# Designing a minibinder for a PucR helix-turn-helix protein

The target is a PucR C-terminal helix-turn-helix domain-containing protein from an unclassified Streptomyces.

Target sequence: MALLLAGAPADVRDVYRTTVLGPLPGAGRGSGAMLLETLEVFLAHDCSWTRTAEALHIHVNTVHYRVERIEVLTGRDLSRPDGRVDLRAALLCR

Starting binder: MKELFKSLYEIAKPIVSEDKLKYLENLYQDAINEIDDGLMDEKGYAFYKDELVNFIEEGLRNQ

Folding the sequences together gives this model.
């Protein structure tokens, strides 16, 4: 069942975002902003390694490295539907 | 570890083809940002070192 986070109070969305995205800081930080952009693009391109690499102008090896870093920092597995759903929902709560 | 990354970047920069300069610049900046943010670890260090070396090897093959 999809959680309708867009209609939730702002404080509920903030808690969910912080819980799921963890130490991926928002805009204004170099590494955090880079990882967040990579996550957004990866999910938008249906988790395609090559399309993400092309969109970001980086090697596919760098996409693999960044995704692994995202998984470590968030505790979510992007190879599983559960992890992708959680991260998509958290991005909507920004 | 910034010193090694800078040295490898400076070696790669003059020999990398024009269409790959942006990719090289992005890689180097990512490495520096991770160091500055306190996120660099042994895995990241090895990754960035190997990728910078890959740029150098590719540049040398294309000379």

All structures and shifts in binding described here come from computation, not from experiment.

## Trial 1

Does tyrosine in place of the binder's Asp41 weaken or strengthen predicted binding?

It weakens it, so the starting binder remains the working design. Asp41 sits in a loop and forms a salt bridge with the target's Arg69. Tyrosine is bulky and uncharged, which may explain the loss, but the variant cannot be placed reliably on the target.

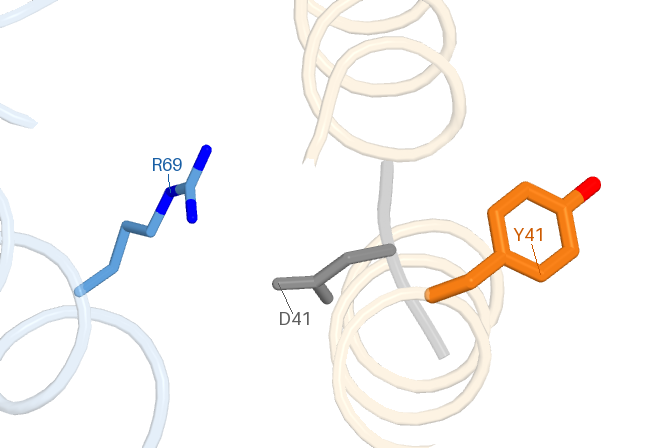
Tyrosine in place of Asp41 near the target's Arg69, with the old side chain gray, the new one orange and the target blue. In every panel, a dashed line is a polar contact in that particular model; the description keeps to bonds found in a majority of the models.

## Trial 2

True or false: lysine in place of Glu42 would cost the binder some binding.

False; predicted binding is about the same, and the change is not kept. Glu42, in helix 3, has no steady contact with the target, which may be why reversing its charge matters little. The variant's pose is uncertain.

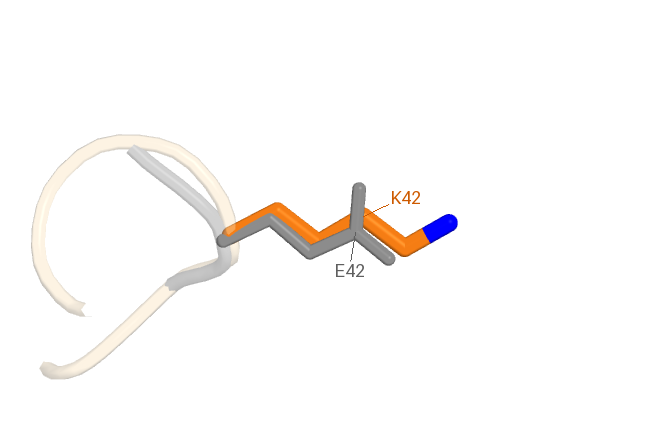
Lysine in place of Glu42, with no target residue near enough to draw.

## Trial 3

Could you say whether leucine in place of both Tyr23 and Asn26, with aspartate in place of Glu34, is favourable for the binder?

No, it is predicted to be unfavourable, and all three helix 2 changes are dropped. Tyr23 lies against the target's His57, Ile58 and His59, while Asn26 only grazes His57. Glu34 hydrogen-bonds to the target's Ser31 and Tyr65 and pairs with its Arg69. The variant has no dependable pose, and no single change can be blamed.

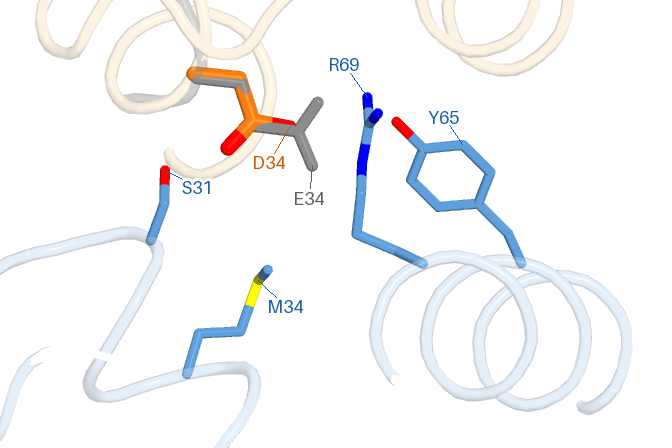
Aspartate in place of Glu34, overlaid on the earlier pose beside the target's Ser31, Met34, Tyr65 and Arg69.

## Trial 4

Does alanine in place of the binder's Glu34 weaken or strengthen binding?

It weakens predicted binding, so Glu34 stays. Alanine can reproduce neither the side-chain hydrogen bond to the target's Tyr65 nor the salt bridge to its Arg69. Although the variant's placement is unclear, this position probably needs a side chain large enough to reach those residues.

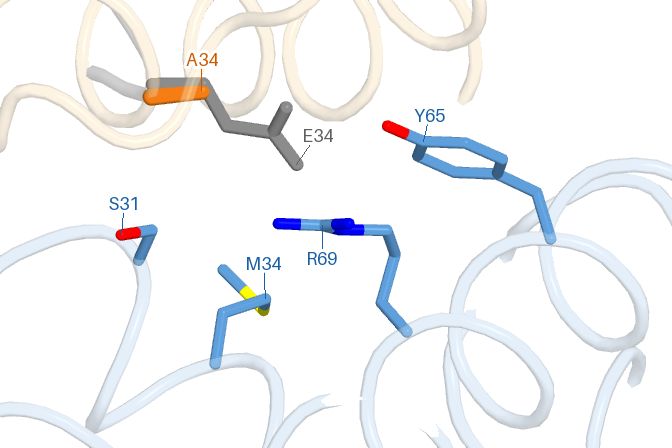
Alanine in place of Glu34, with the target's Ser31, Met34, Tyr65 and Arg69.

## Trial 5

True or false: leucine in place of Tyr48 would cost the binder some binding.

False; computed binding is retained, though the working design keeps tyrosine. Either side chain rests on the target's Tyr65 from helix 3, suggesting that this contact does not require a ring. Elsewhere, the binder's Lys22 and Asn26 gain contacts around the target's His57, while its Lys43 stops packing against the target's Glu68.

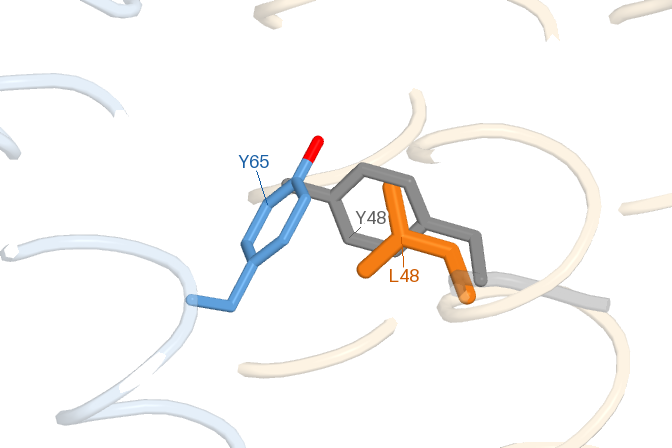
Leucine in place of Tyr48, beside the target's Tyr65.

## Trial 6

Is phenylalanine in place of the binder's Glu34 a favourable change?

Yes, the prediction is favourable, and this becomes the working design. Glutamate made mostly polar contacts, whereas the ring nestles among the target's Ser31, Met34, Leu35, Tyr65 and Arg69. Covering this partly hydrophobic patch seems to outweigh losing the Arg69 salt bridges from binder positions 34 and 41. The shifts at the binder's Lys22, Asn26 and Lys43 recur, but they brought no gain in trial 5.

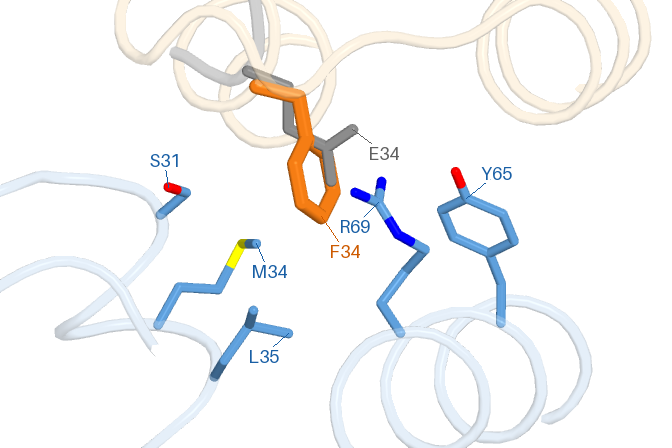
Phenylalanine in place of Glu34, among the target's Ser31, Met34, Leu35, Tyr65 and Arg69.

## Trial 7

Does histidine in place of the binder's Asp37 weaken or strengthen binding?

It weakens modelled binding and is set aside. Asp37, in helix 2, hydrogen-bonds to both the backbone and the side chain of the target's Ser31. Histidine instead leans on the target's Pro25 and Gly32, and the binder's Asn33 and Phe34 also lose touch with Ser31. The new packing apparently cannot replace the paired hydrogen bonds.

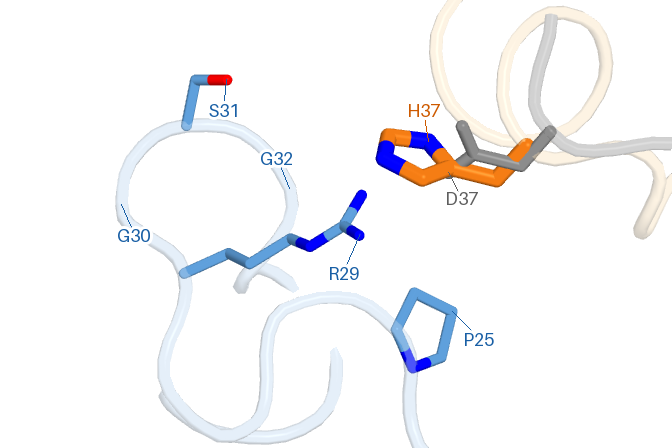
Histidine in place of Asp37, with the target's Pro25, Arg29, Gly30, Ser31 and Gly32.

## Trial 8

True or false: tryptophan in place of Glu51 would cost the binder some binding.

True, predicted binding is lost, so Glu51 stays. This helix 3 glutamate only brushes the target's His59 and Asn61. Tryptophan packs against both, and the binder's loop gains contacts with the target's Arg69 and Leu73. These added contacts do not explain the decline.

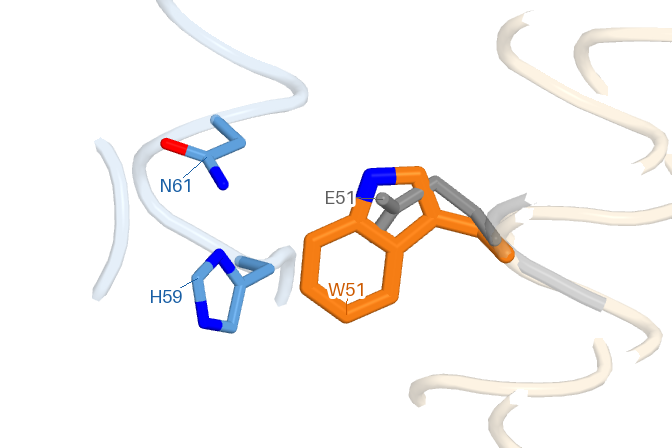
Tryptophan in place of Glu51, beside the target's His59 and Asn61.

## Trial 9

Could you say whether histidine in place of the binder's Phe47 is favourable?

Yes, it is predicted to be, and it joins the working design. Histidine preserves this helix 3 position's packing against the target's Asn61, Thr62 and Tyr65 and adds a hydrogen bond to Thr62. A polar ring plausibly suits these polar neighbours better. The binder's Glu51 also gains a hydrogen bond to the target's His59, and its Lys43 settles against Tyr65.

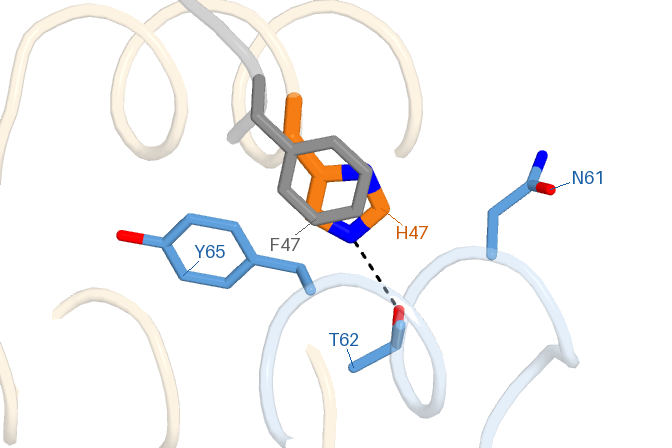
Histidine in place of Phe47, with the target's Asn61, Thr62 and Tyr65.

## Trial 10

Does isoleucine in place of the binder's Lys22 weaken or strengthen binding?

Neither; predicted binding is steady, and lysine stays. Both side chains lie against the target's His57 from helix 2, so the contact probably depends more on their hydrocarbon portions than on charge.

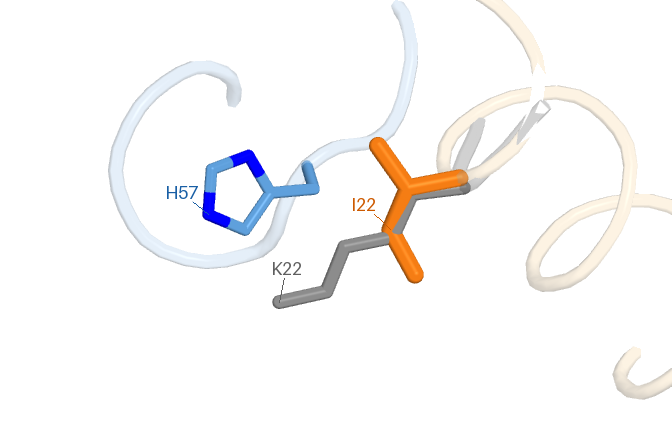
Isoleucine in place of Lys22, beside the target's His57.

## Trial 11

True or false: serine in place of Asp37 would cost the binder some binding.

True, computed binding falls, and the change is discarded. Serine still hydrogen-bonds to the side chain of the target's Ser31 but misses its backbone. As with histidine, the result suggests that aspartate's value lies in holding both at once.

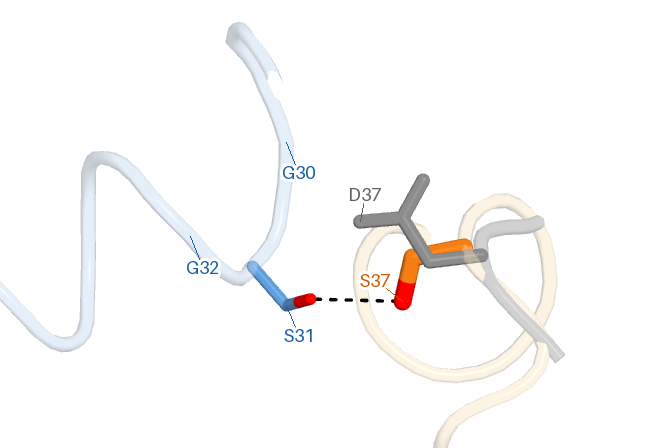
Serine in place of Asp37, with the target's Gly30, Ser31 and Gly32.

## Trial 12

Is it favourable to give the binder methionine in place of Asp30, glutamate in place of Asp37 and lysine in place of Glu51?

No, the prediction is strongly unfavourable, and none is kept. Asp30, in helix 2, touches the target's Met34 and forms a salt bridge with its Arg66, while Asp37 and Glu51 hydrogen-bond to the target's Ser31 and His59, respectively. All these links may be disturbed, but the variant has no trustworthy pose and the effects cannot be separated.

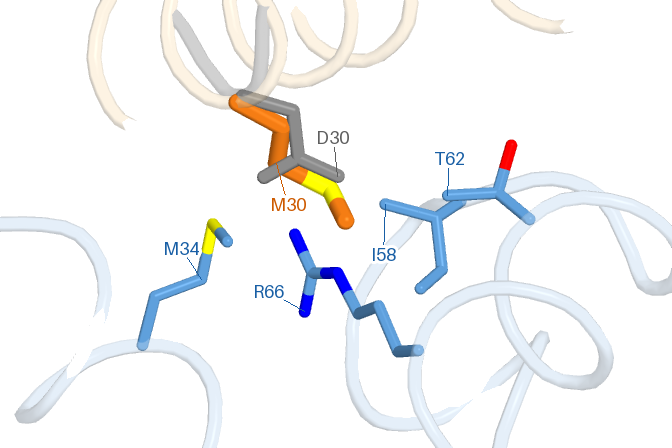
Methionine in place of Asp30, overlaid on the earlier pose beside the target's Met34, Ile58, Thr62 and Arg66.

## Trial 13

Does arginine in place of the binder's Tyr23 weaken or strengthen binding?

It greatly weakens predicted binding, so tyrosine stays. The ring spans the target's His57, Ile58 and His59, whereas arginine merely skims the two histidines. The binder's Asn26 also loses its hydrogen bond to the backbone of the target's Leu56. A flexible, charged chain seems a poor substitute for a broad ring here.

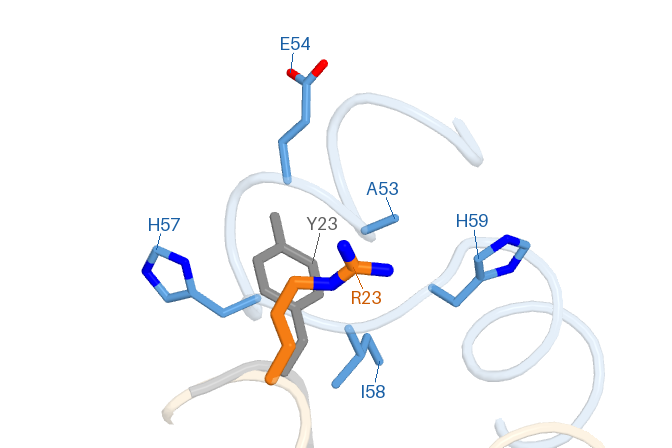
Arginine in place of Tyr23, with the target's Ala53, Glu54, His57, Ile58 and His59.

## Trial 14

True or false: phenylalanine in place of Leu39 would cost the binder some binding.

True, modelled binding drops, and the working design is unchanged. With either side chain, this loop position makes a backbone hydrogen bond with the target's Arg69, so the contacts leave the loss unexplained.

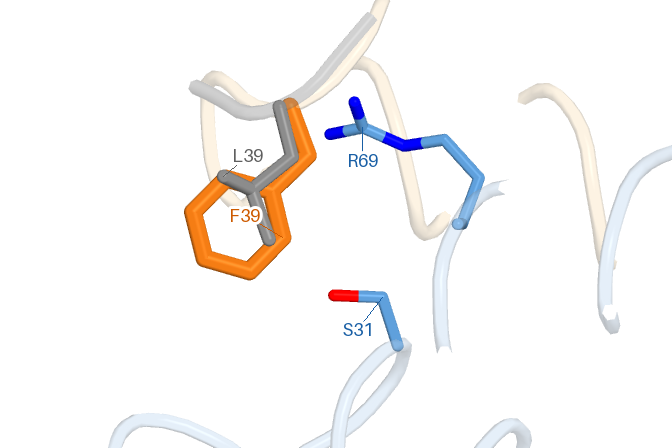
Phenylalanine in place of Leu39, near the target's Ser31 and Arg69.

## Trial 15

Could you say whether valine in place of the binder's Phe55 is favourable?

No, it is predicted to be highly unfavourable and is rejected. Phe55 reaches from helix 3 to the target's His59, while the shorter valine finds no lasting contact. The binder also loses Glu51's hydrogen bond to His59 and Tyr23's packing against the target's His57, suggesting that the ring steadies this whole region.

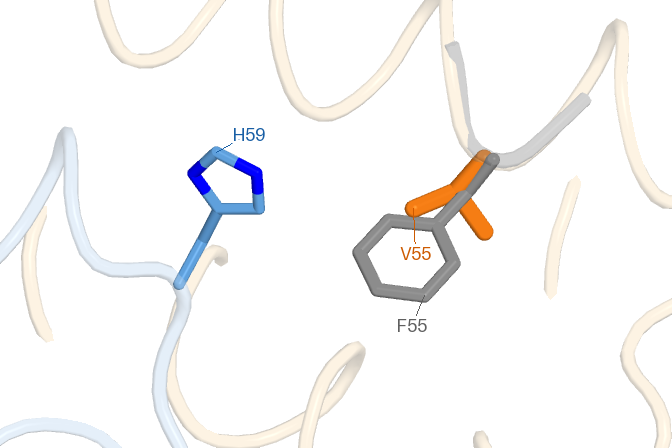
Valine in place of Phe55, with the target's His59.

## Trial 16

Does tyrosine in place of the binder's Phe34 weaken or strengthen binding?

It sharply weakens predicted binding, so phenylalanine stays. Tyrosine still touches the target's Ser31 and Tyr65 but loses Met34, Leu35 and Arg69. Its added hydroxyl may be too bulky or too polar to let the ring settle into that patch.

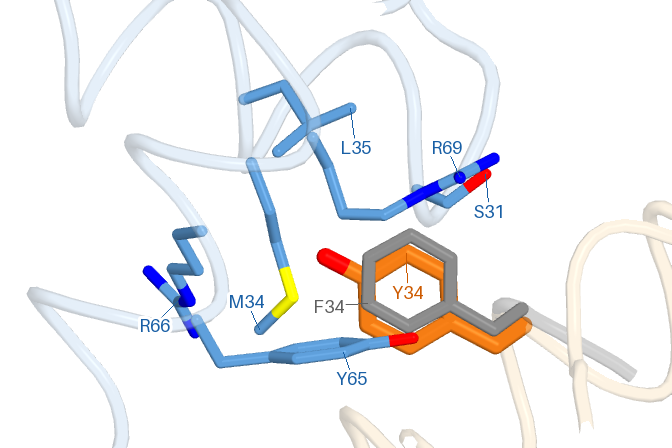
Tyrosine in place of Phe34, with the target's Ser31, Met34, Leu35, Tyr65, Arg66 and Arg69.

## Trial 17

True or false: glycine in place of Asp30, with glutamate in place of both Asn33 and Leu39, would cost the binder some binding.

False; it gains predicted binding, and all three changes are kept. Glycine gives up the salt bridge to the target's Arg66 and most contact with its Met34. In helix 2, the binder's Glu33 keeps asparagine's contacts with the target's Gly30 and Ser31 and adds Met34. The loop's Glu39 retains the backbone hydrogen bond with the target's Arg69 and adds a salt bridge to it. That charge pairing may help, but no change can be credited alone.

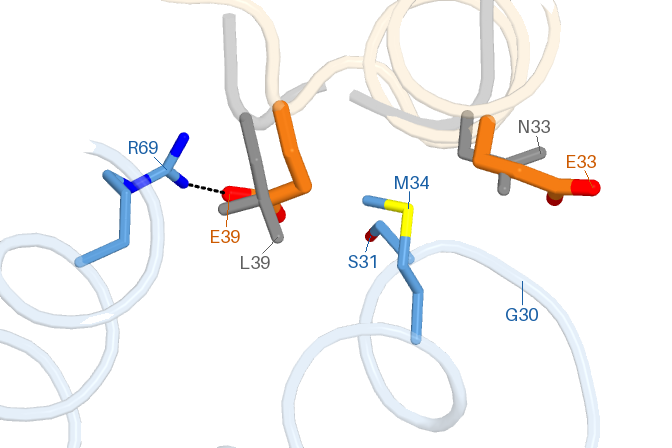
Glutamate in place of both Asn33 and Leu39, with the target's Gly30, Ser31, Met34 and Arg69.

## What does this target want from a binder?

The best design comes from trial 17 and differs from the start by carrying Gly30, Glu33, Phe34, Glu39 and His47. Its predicted binding is far better than the starting binder's, with moderate confidence in the modelled interface.

Final binder: MKELFKSLYEIAKPIVSEDKLKYLENLYQGAIEFIDDGEMDEKGYAHYKDELVNFIEEGLRNQ

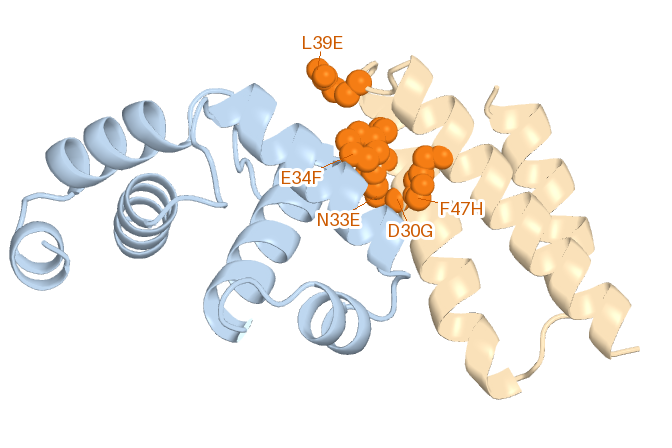
The final complex, with the target pale blue, the binder pale orange and the side chains that differ from the start as orange spheres.

The predictions favour rings at the main packing sites. At binder position 34, phenylalanine suits the patch around the target's Met34 and Leu35 better than glutamate, alanine or tyrosine. The binder's Tyr23 and Phe55 cover the target's loop from His57 to His59, and putting arginine at 23 or valine at 55 is predicted to be very costly. At binder position 47, the preferred ring is histidine, which can also hydrogen-bond to the target's Thr62.

Around these rings, the predictions favour well-placed acidic side chains on the binder: Asp37 for the target's Ser31, Glu51 near its His59, and Asp41 in the loop. Glu39 pairs with the target's Arg69, though it is supported only in combination with the binder's Gly30 and Glu33. Binder positions 22, 42 and 48 each tolerate the one replacement tried. The computed results argue against histidine or serine at 37 and against the large aromatics tried at 39, 41 and 51, even where the extra bulk adds contact.